The target was the flagellar FliJ protein from Rhodospirillales.

Target sequence: MKPRTLARLDLLAATSETQIRNEIVRLTSNITQIAQQRVVLATYGARLNQSWREGGVVVAATAQLAGYFANASYNADTQISAMEQQVRAQLNAALQNLETVQERRRNLKQSARNANQIVDAEAERRQDRDLTSQYHGKPRLSQ

Starting minibinder: SAVEKALKAFKKHIEKVKDPKEKKKLERILKAEEKIHKIFSKLAKNDDGKKDFNKLINIIKELEALMQ

Computed backbone of the complex, before any changes:
């Protein structure tokens, strides 16, 4: 395969690699945000459970609400946990895609090096033949 | 619903609070809890509530600061 064609294929792979790296950054940021939000939600639910379990002096309506909001907080966390798992699966897939593209790029670069060595070796043989042929022809023609 | 009845009862209790500073604080808590209930109701219905989740977290943070 021609060195120019191999270089074009590597350029396409480089573009794909950049896209995958950008996706990884985005997915990692999303996971960090989700984890932080889950901590806030879990802390809230825990404080609601502690408040009504302790039986302190609290307005009766507030005590009734604690149980409902604690349960709702648990259900909301279940939903966001599923979303977190989905994003983590996407991140794992993107990491595998990155490894695949990086391997392809290594192979393309090696193939390009091999192709260039063949071109360089052939250019040297032609140059040597041309120099040898000049000496043979020119002395005979002397004029 | 039972949550809505509890919120209404809390509102009526706040109306009886004599300390204006405490009354104002409780009114802010009630308003945050009403917003949270609305968001929890949307999430329970599996609506597109994902953008509301960020709002939920922000209101929870505000509520936690008020209760300190």
């Amino acid at each position: 395969m021609k060195p120019r064609t191999l270089a074009r294929l590597d350029l396409l792979a480089a573009t794909s690699e950049t896209q995958i790296r950008n996706e990884i950054v985005r997915l990692t940021s999303n996971i960090t945000q989700i984890a932080q939000q889950r901590v806030v939600l879990a802390t809230y639910g825990a404080r609601l459970n502690q408040s009504w379990r302790e039986g302190g002096v609290v307005v009766a309506a507030t005590a009734q609400l604690a149980g409902y909001f604690a349960n709702a907080s648990y259900n909301a966390d279940t939903q966001i946990s599923a979303m977190e798992q989905q994003v983590r699966a996407q991140l794992n897939a993107a990491l595998q895609n990155l490894e695949t593209v990086q391997e392809r790029r290594r192979n393309l670069k090696q193939s390009a090096r091999n192709a260039n060595q063949i071109v360089d070796a052939e250019a040297e043989r032609r140059q040597d033949r041309d120099l040898t042929s000049q000496y043979h022809g020119k002395p005979r023609l002397s004029q | 619903s039972a949550v809505e009845k509890a919120l209404k009862a809390f509102k009526k209790h706040i109306e009886k609070v004599k300390d204006p500073k405490e009354k104002k604080k409780l009114e802010r808590i009630l308003k945050a809890e009403e917003k949270i209930h609305k968001i929890f109701s949307k999430l329970a219905k599996n609506d597109d509530g994902k953008k509301d989740f960020n709002k939920l977290i922000n209101i929870i943070k505000e509520l936690e600061a008020l209760m300190q």

Every structure and binding outcome here is a prediction drawn from a modeled interface, not a measurement.

The first design was E33->M/E64->L, and it seemed from the prediction to bind less strongly than the incumbent, the best design so far, which at this point was the starting sequence. In the binder's second helix, M33 lay against the target's F69 just as E33 had. In its third helix, L64 added packing on the target's T43 and Y44 but gave up the salt bridge to R47, since leucine has no charge. Either change could have caused the decline.

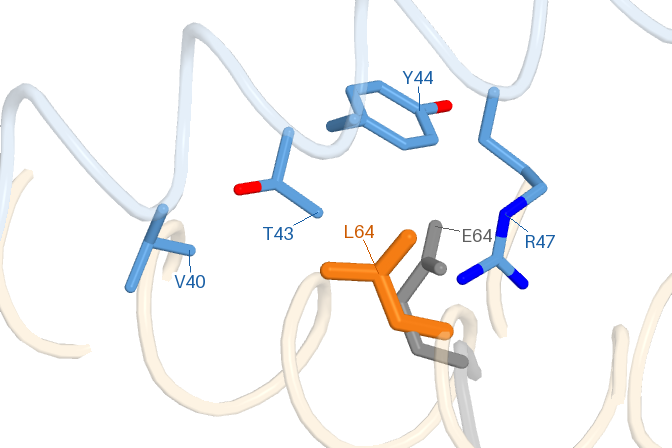
E64->L beside the target's V40, T43, Y44 and R47, with the old side chain in gray, the new one in orange and target residues in blue. In every panel, a dashed line is a polar contact in that particular model; the text counts only contacts that most of the models share.

I60->A, in the third helix, was predicted to perform worse than the incumbent. The isoleucine had spanned the target's V40 and Y44, whereas alanine reached only Y44. A lone methyl group probably left too much of this hydrophobic patch uncovered.

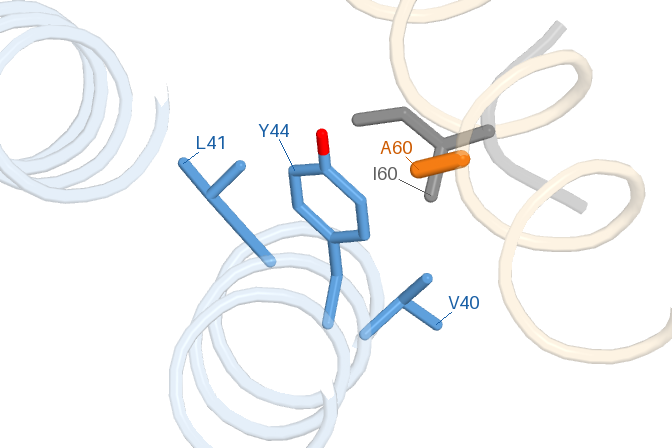
I60->A with the target's V40, L41 and Y44.

With V3->K/E64->Y in place, the modeled binder underperformed the incumbent. K3, in the first helix, kept valine's contact with the target's Y68, though it brought a charge close to that ring. Y64 traded the R47 salt bridge for packing on the target's T43, Y44 and R47 and hydrogen bonding to the backbone of V40 and Y44. The added contacts did not make the pair a gain.

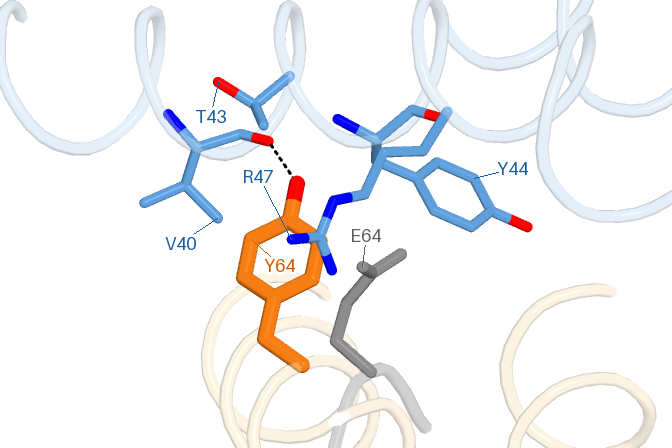
E64->Y with the target's V40, T43, Y44 and R47.

I36->L/E64->Y was expected to leave affinity about where it was. Binder I36, in the second helix, had only grazed the target's Y44, while leucine settled against both Y44 and F69. Y64 behaved much as before. Either L36 offset a cost of the tyrosine, or K3 had been the liability in the previous design. The starting sequence remained the incumbent.

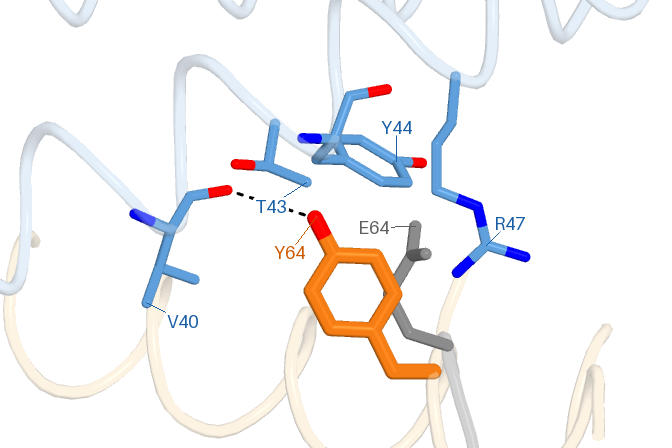
E64->Y with the target's V40, T43, Y44 and R47.

When F53->A/L63->F was introduced, predicted binding fell sharply. Both positions sat in the third helix, where F53 had covered the target's A76 and I80, and L63 had rested on Y44. The variant had no reliable bound structure, so its contacts could not be read. Removing a large hydrophobic side chain and crowding Y44 with a ring were both plausible causes.

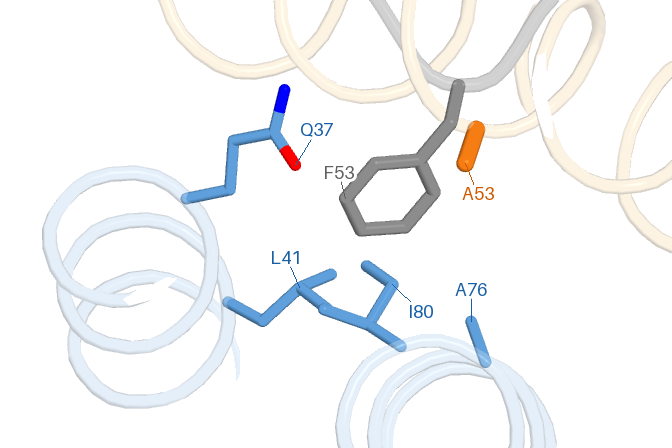
F53->A with the target's Q37, L41, A76 and I80.

The H13->G variant seemed, in the model, to bind about as strongly as the incumbent. This first-helix histidine had no lasting contact with the target, and glycine merely brushed the target's V58. Glycine tends to weaken helices, but no cost showed here.

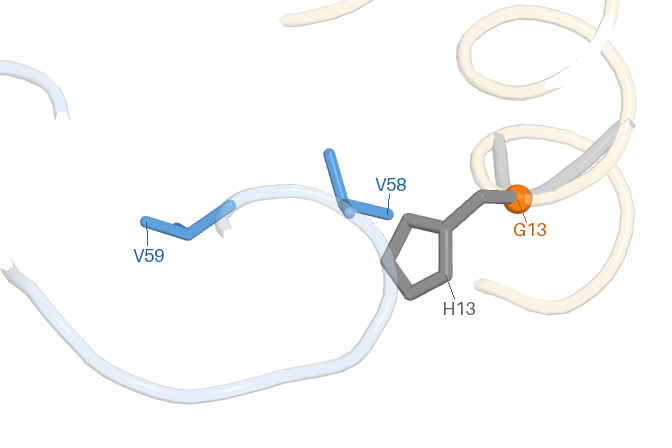
H13->G with the target's V58 and V59.

H13->F was predicted to perform on par with the incumbent. Phenylalanine found no stable partner either, although the binder's nearby F10 picked up the target's T62. With both the smallest residue and a large aromatic tolerated, position 13 appeared to matter little.

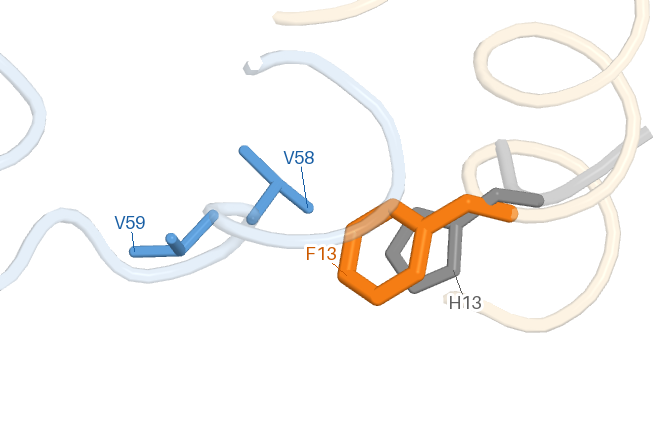
H13->F with the target's V58 and V59.

With F53->L/I57->L in place, the binder fell far short of the incumbent in predicted binding. L53 left the target's A76 and I80 for Q37 and L41, while L57, a turn further along, kept V40 but lost Q37. The binder's N54 also lost its hydrogen bond to Q37, and its K61 came off V40. Both changes preserved hydrophobicity, which suggested that side-chain shape mattered along this stretch.

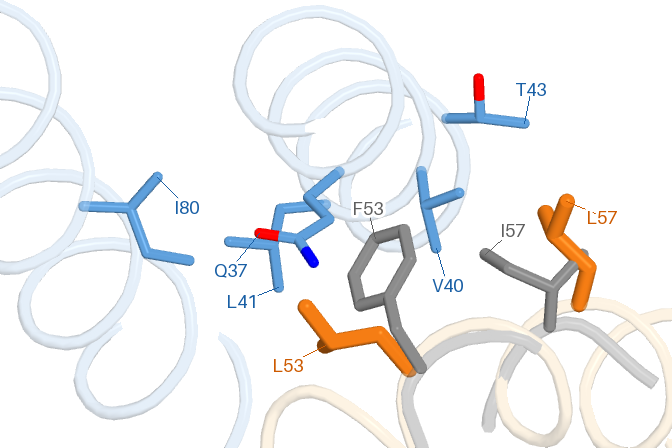
F53->L/I57->L, with the old binder laid onto the new pose, beside the target's Q37, V40, L41, T43 and I80.

I60->L/L63->D was expected to lower affinity severely. Both original residues had packed on the target's Y44, with I60 also covering V40, and the variant could not be placed on the target with confidence. Putting a charged aspartate against an aromatic face was a likely cost, but the reshaped side chain at 60 may have contributed too.

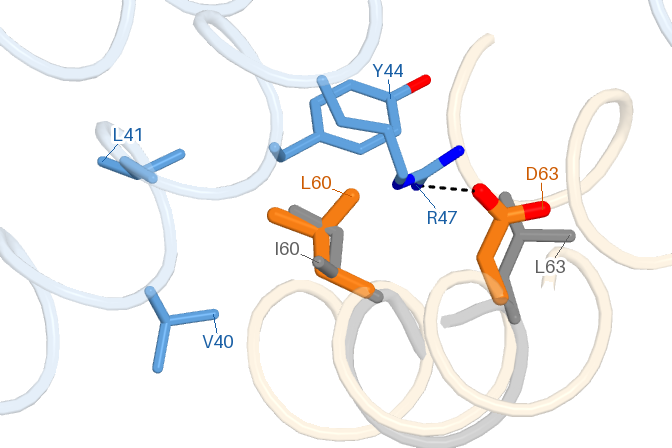
I60->L/L63->D with the target's V40, L41, Y44 and R47.

When E33->D/F53->I was introduced, predicted binding improved. The shorter D33 kept its contact with the target's F69. I53 held on to I80 and exchanged A76 for M83, while the binder's L43 now packed on A76 and Q79 and its F40 reached Y44. A compact, branched residue at 53 may have let the second helix sit closer, though neither change was tested alone. This design became the incumbent, and both changes were carried forward.

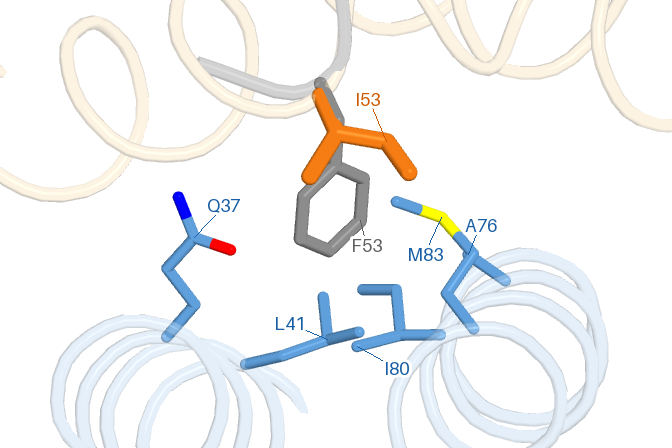
F53->I with the target's Q37, L41, A76, I80 and M83.

The A9->Q variant seemed to match the new incumbent in predicted strength. In the first helix, A9 had only skimmed the target's A61, and the longer, polar glutamine made no consistent contact. Binder F40 and L43 lost some packing without evident cost, so those particular contacts may have been marginal.

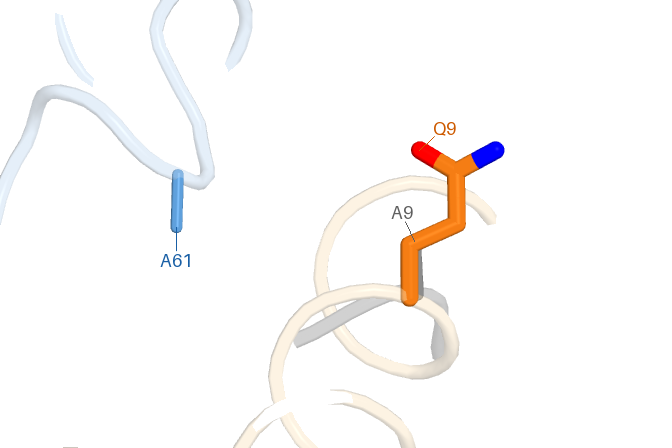
A9->Q with the target's A61.

A65->E performed on par with the incumbent in the prediction. Neither residue at this third-helix position engaged the target, so the added charge probably just sat in solvent.

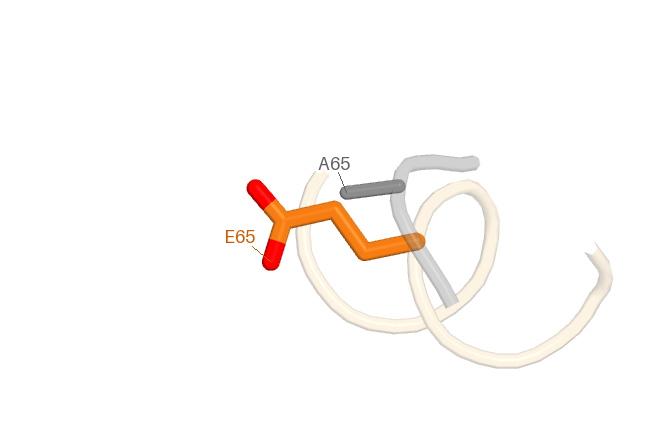
A65->E, with no target residue close enough to be drawn.

With A2->E in place, the modeled binder matched the incumbent. At the start of the first helix, alanine had rested on the target's Y68, whereas glutamate only glanced off Q64. The alanine's small contact was apparently dispensable.

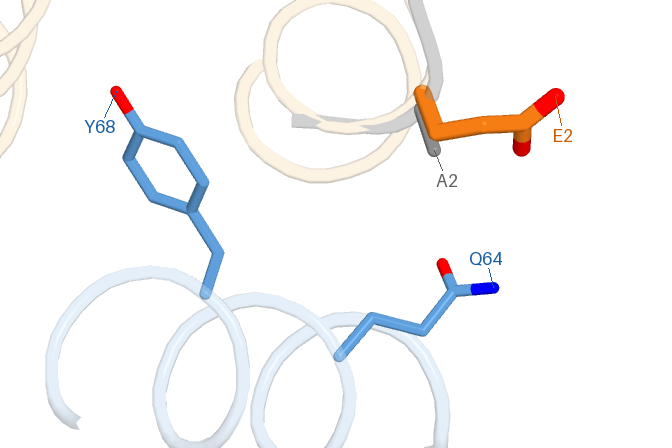
A2->E with the target's Q64 and Y68.

A2->T was expected to leave affinity intact. Threonine likewise gave up the target's Y68 and just brushed Q64. Position 2 thus accepted both a charged and a small polar residue, as one might expect at the rim of an interface.

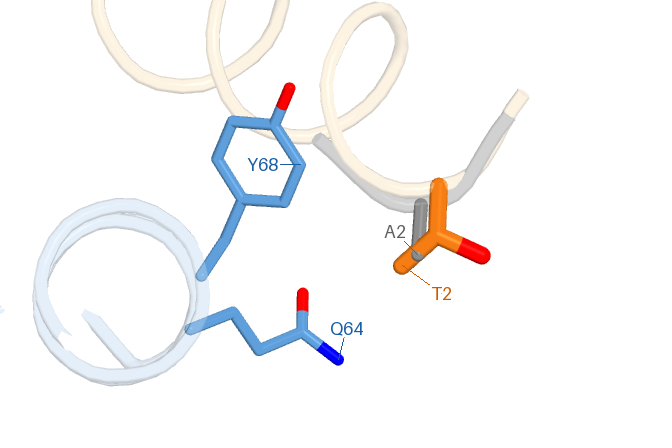
A2->T with the target's Q64 and Y68.

When L43->Y was introduced in the second helix, predicted binding declined. Tyrosine kept leucine's packing on the target's A76 and Q79, along with the hydrogen bond from the binder's backbone to Q79. The contacts did not explain the loss, though a rigid ring may have fitted the space less comfortably.

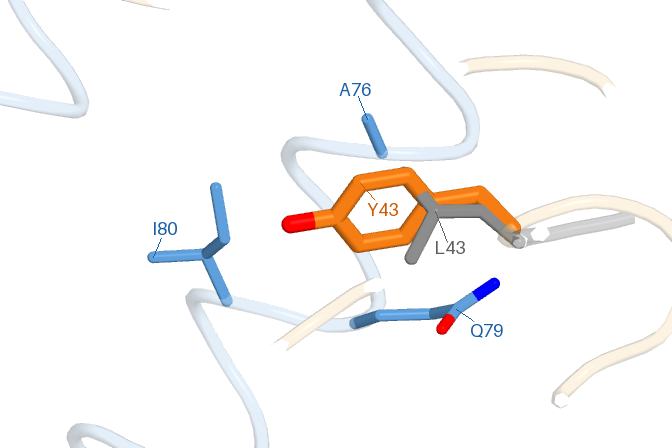
L43->Y with the target's A76, Q79 and I80.

The D33->E/I57->L variant seemed, by prediction, to bind far less strongly than the incumbent. The restored E33 still touched the target's F69, and L57 added L41 to its contacts with Q37 and V40. Elsewhere, however, binder I60 lost V40, H37 lost F69 and F40 lost Y44. Both designs containing I57->L had fared very poorly, which cast suspicion on the leucine, but this one also undid a change that might have been useful.

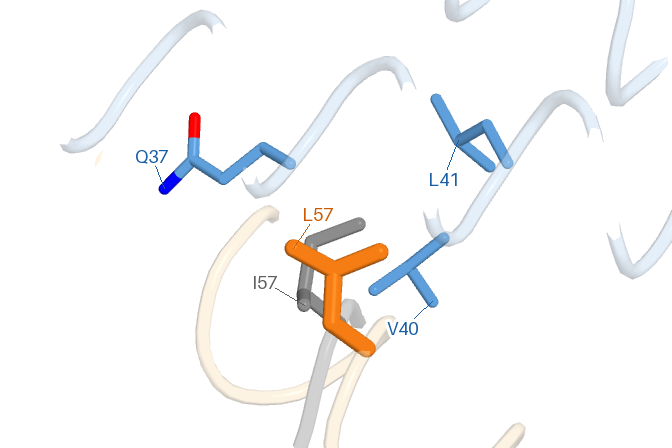
I57->L with the target's Q37, V40 and L41.

E64->I was predicted to perform better than the incumbent. Isoleucine gave up the salt bridge to the target's R47 and packed on T43 and Y44, while its backbone accepted a hydrogen bond from R47. Binder F10 also gained the target's L65, and I36 gained Y44 and F69. Covering this surface was probably worth more than the charge pair. Leucine and tyrosine had brought no gain here, but they had come with other changes and on an earlier sequence, so the comparison was imperfect. This design became the incumbent, adding I64 to D33 and I53.

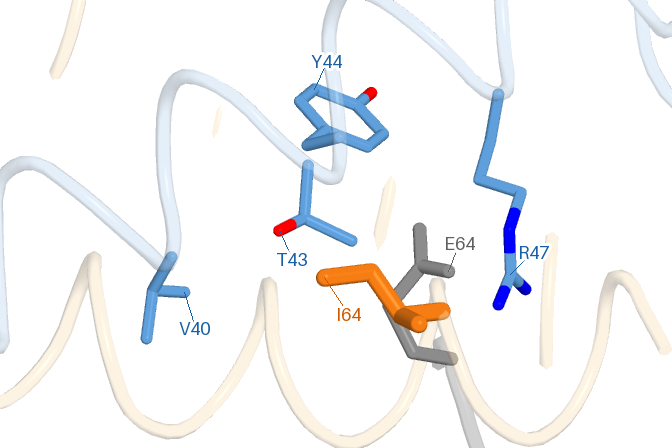
E64->I with the target's V40, T43, Y44 and R47.

With K31->E/H37->Y in place, the binder was predicted to match the incumbent. Both sites lay in the second helix, where position 31 stayed clear of the target with either charge. Y37 extended histidine's contact with the target's F69 to include Y68, but the wider aromatic contact brought no clear net benefit, and neither change was kept.

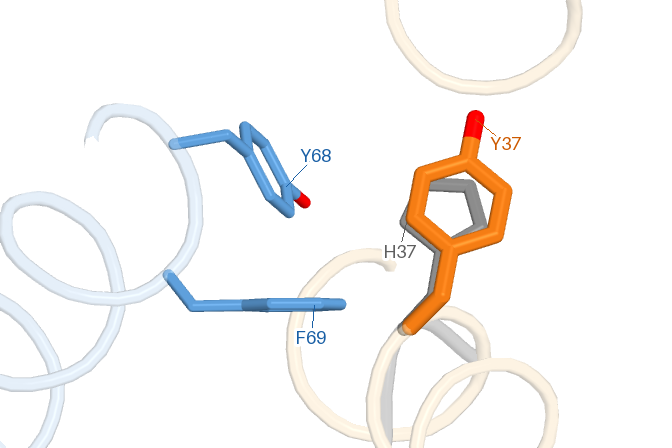
H37->Y with the target's Y68 and F69.

L66->R was expected to lower affinity. Neither residue made regular contact with the target from this spot near the end of the third helix, yet the neighbors suffered: binder L63 and M67 came off the target's Y44, and I64 lost its backbone hydrogen bond to R47. The leucine may have helped hold the helix end in position, or the new positive charge may have been unwelcome near R47.

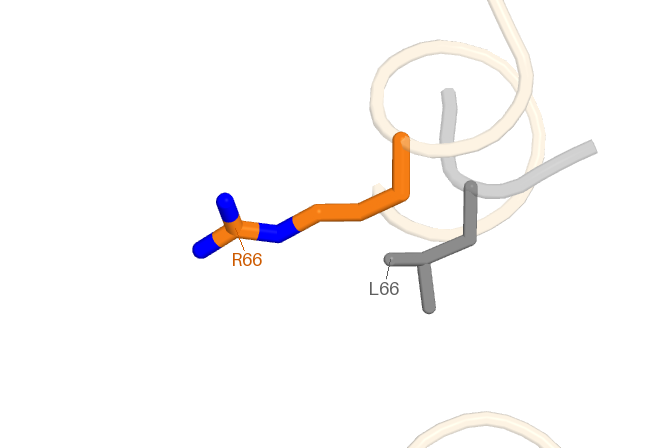
L66->R, with no target residue close enough to be drawn.

The best design overall was therefore E33->D/F53->I/E64->I. It had a confidently modeled interface and was predicted to bind far better than the starting minibinder.

Final sequence: SAVEKALKAFKKHIEKVKDPKEKKKLERILKADEKIHKIFSKLAKNDDGKKDINKLINIIKELIALMQ

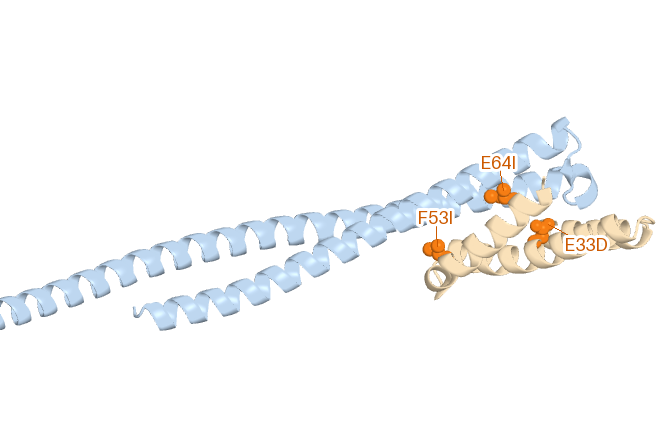
The whole final complex, with the target in pale blue, the binder in pale orange and the side chains that differ from the start as orange spheres.

The predictions favored a largely hydrophobic face, closely fitted to the target's helices. In the binder's third helix, that meant isoleucine at 57, 60 and 64, covering the target's V40, L41, T43 and Y44, with L63 and M67 also gathered around Y44. The evidence was cleanest at 60, where isoleucine beat alanine, and at 64, where it beat a salt-bridging glutamate. Isoleucine at 53, against the target's I80 and M83, was favored together with aspartate at 33, against F69.

In the second helix, the best design placed F40 across the target's F69, A72, S73 and A76, with I36 and H37 beside F69, and leucine was preferred to tyrosine at 43, next to Q79. In the first helix, V3 met the target's Y68, and A6, L7 and F10 met L65. Hydrogen bonds from binder N54 to Q37 and from the binder's backbone to Q79 and R47 completed the interface. Several of these residues, including F40 and N54, were never varied, so their importance rested on contacts alone.

The predictions argued against shrinking 60, putting tyrosine at 43 or putting arginine at 66, even though 66 lay outside the interface. They also advised caution with alanine or leucine at 53, leucine at 57 or 60, and phenylalanine or aspartate at 63, all seen only in paired changes with large predicted losses. Binder positions 2, 9, 13 and 65 tolerated what was tried and looked like the safest places to vary.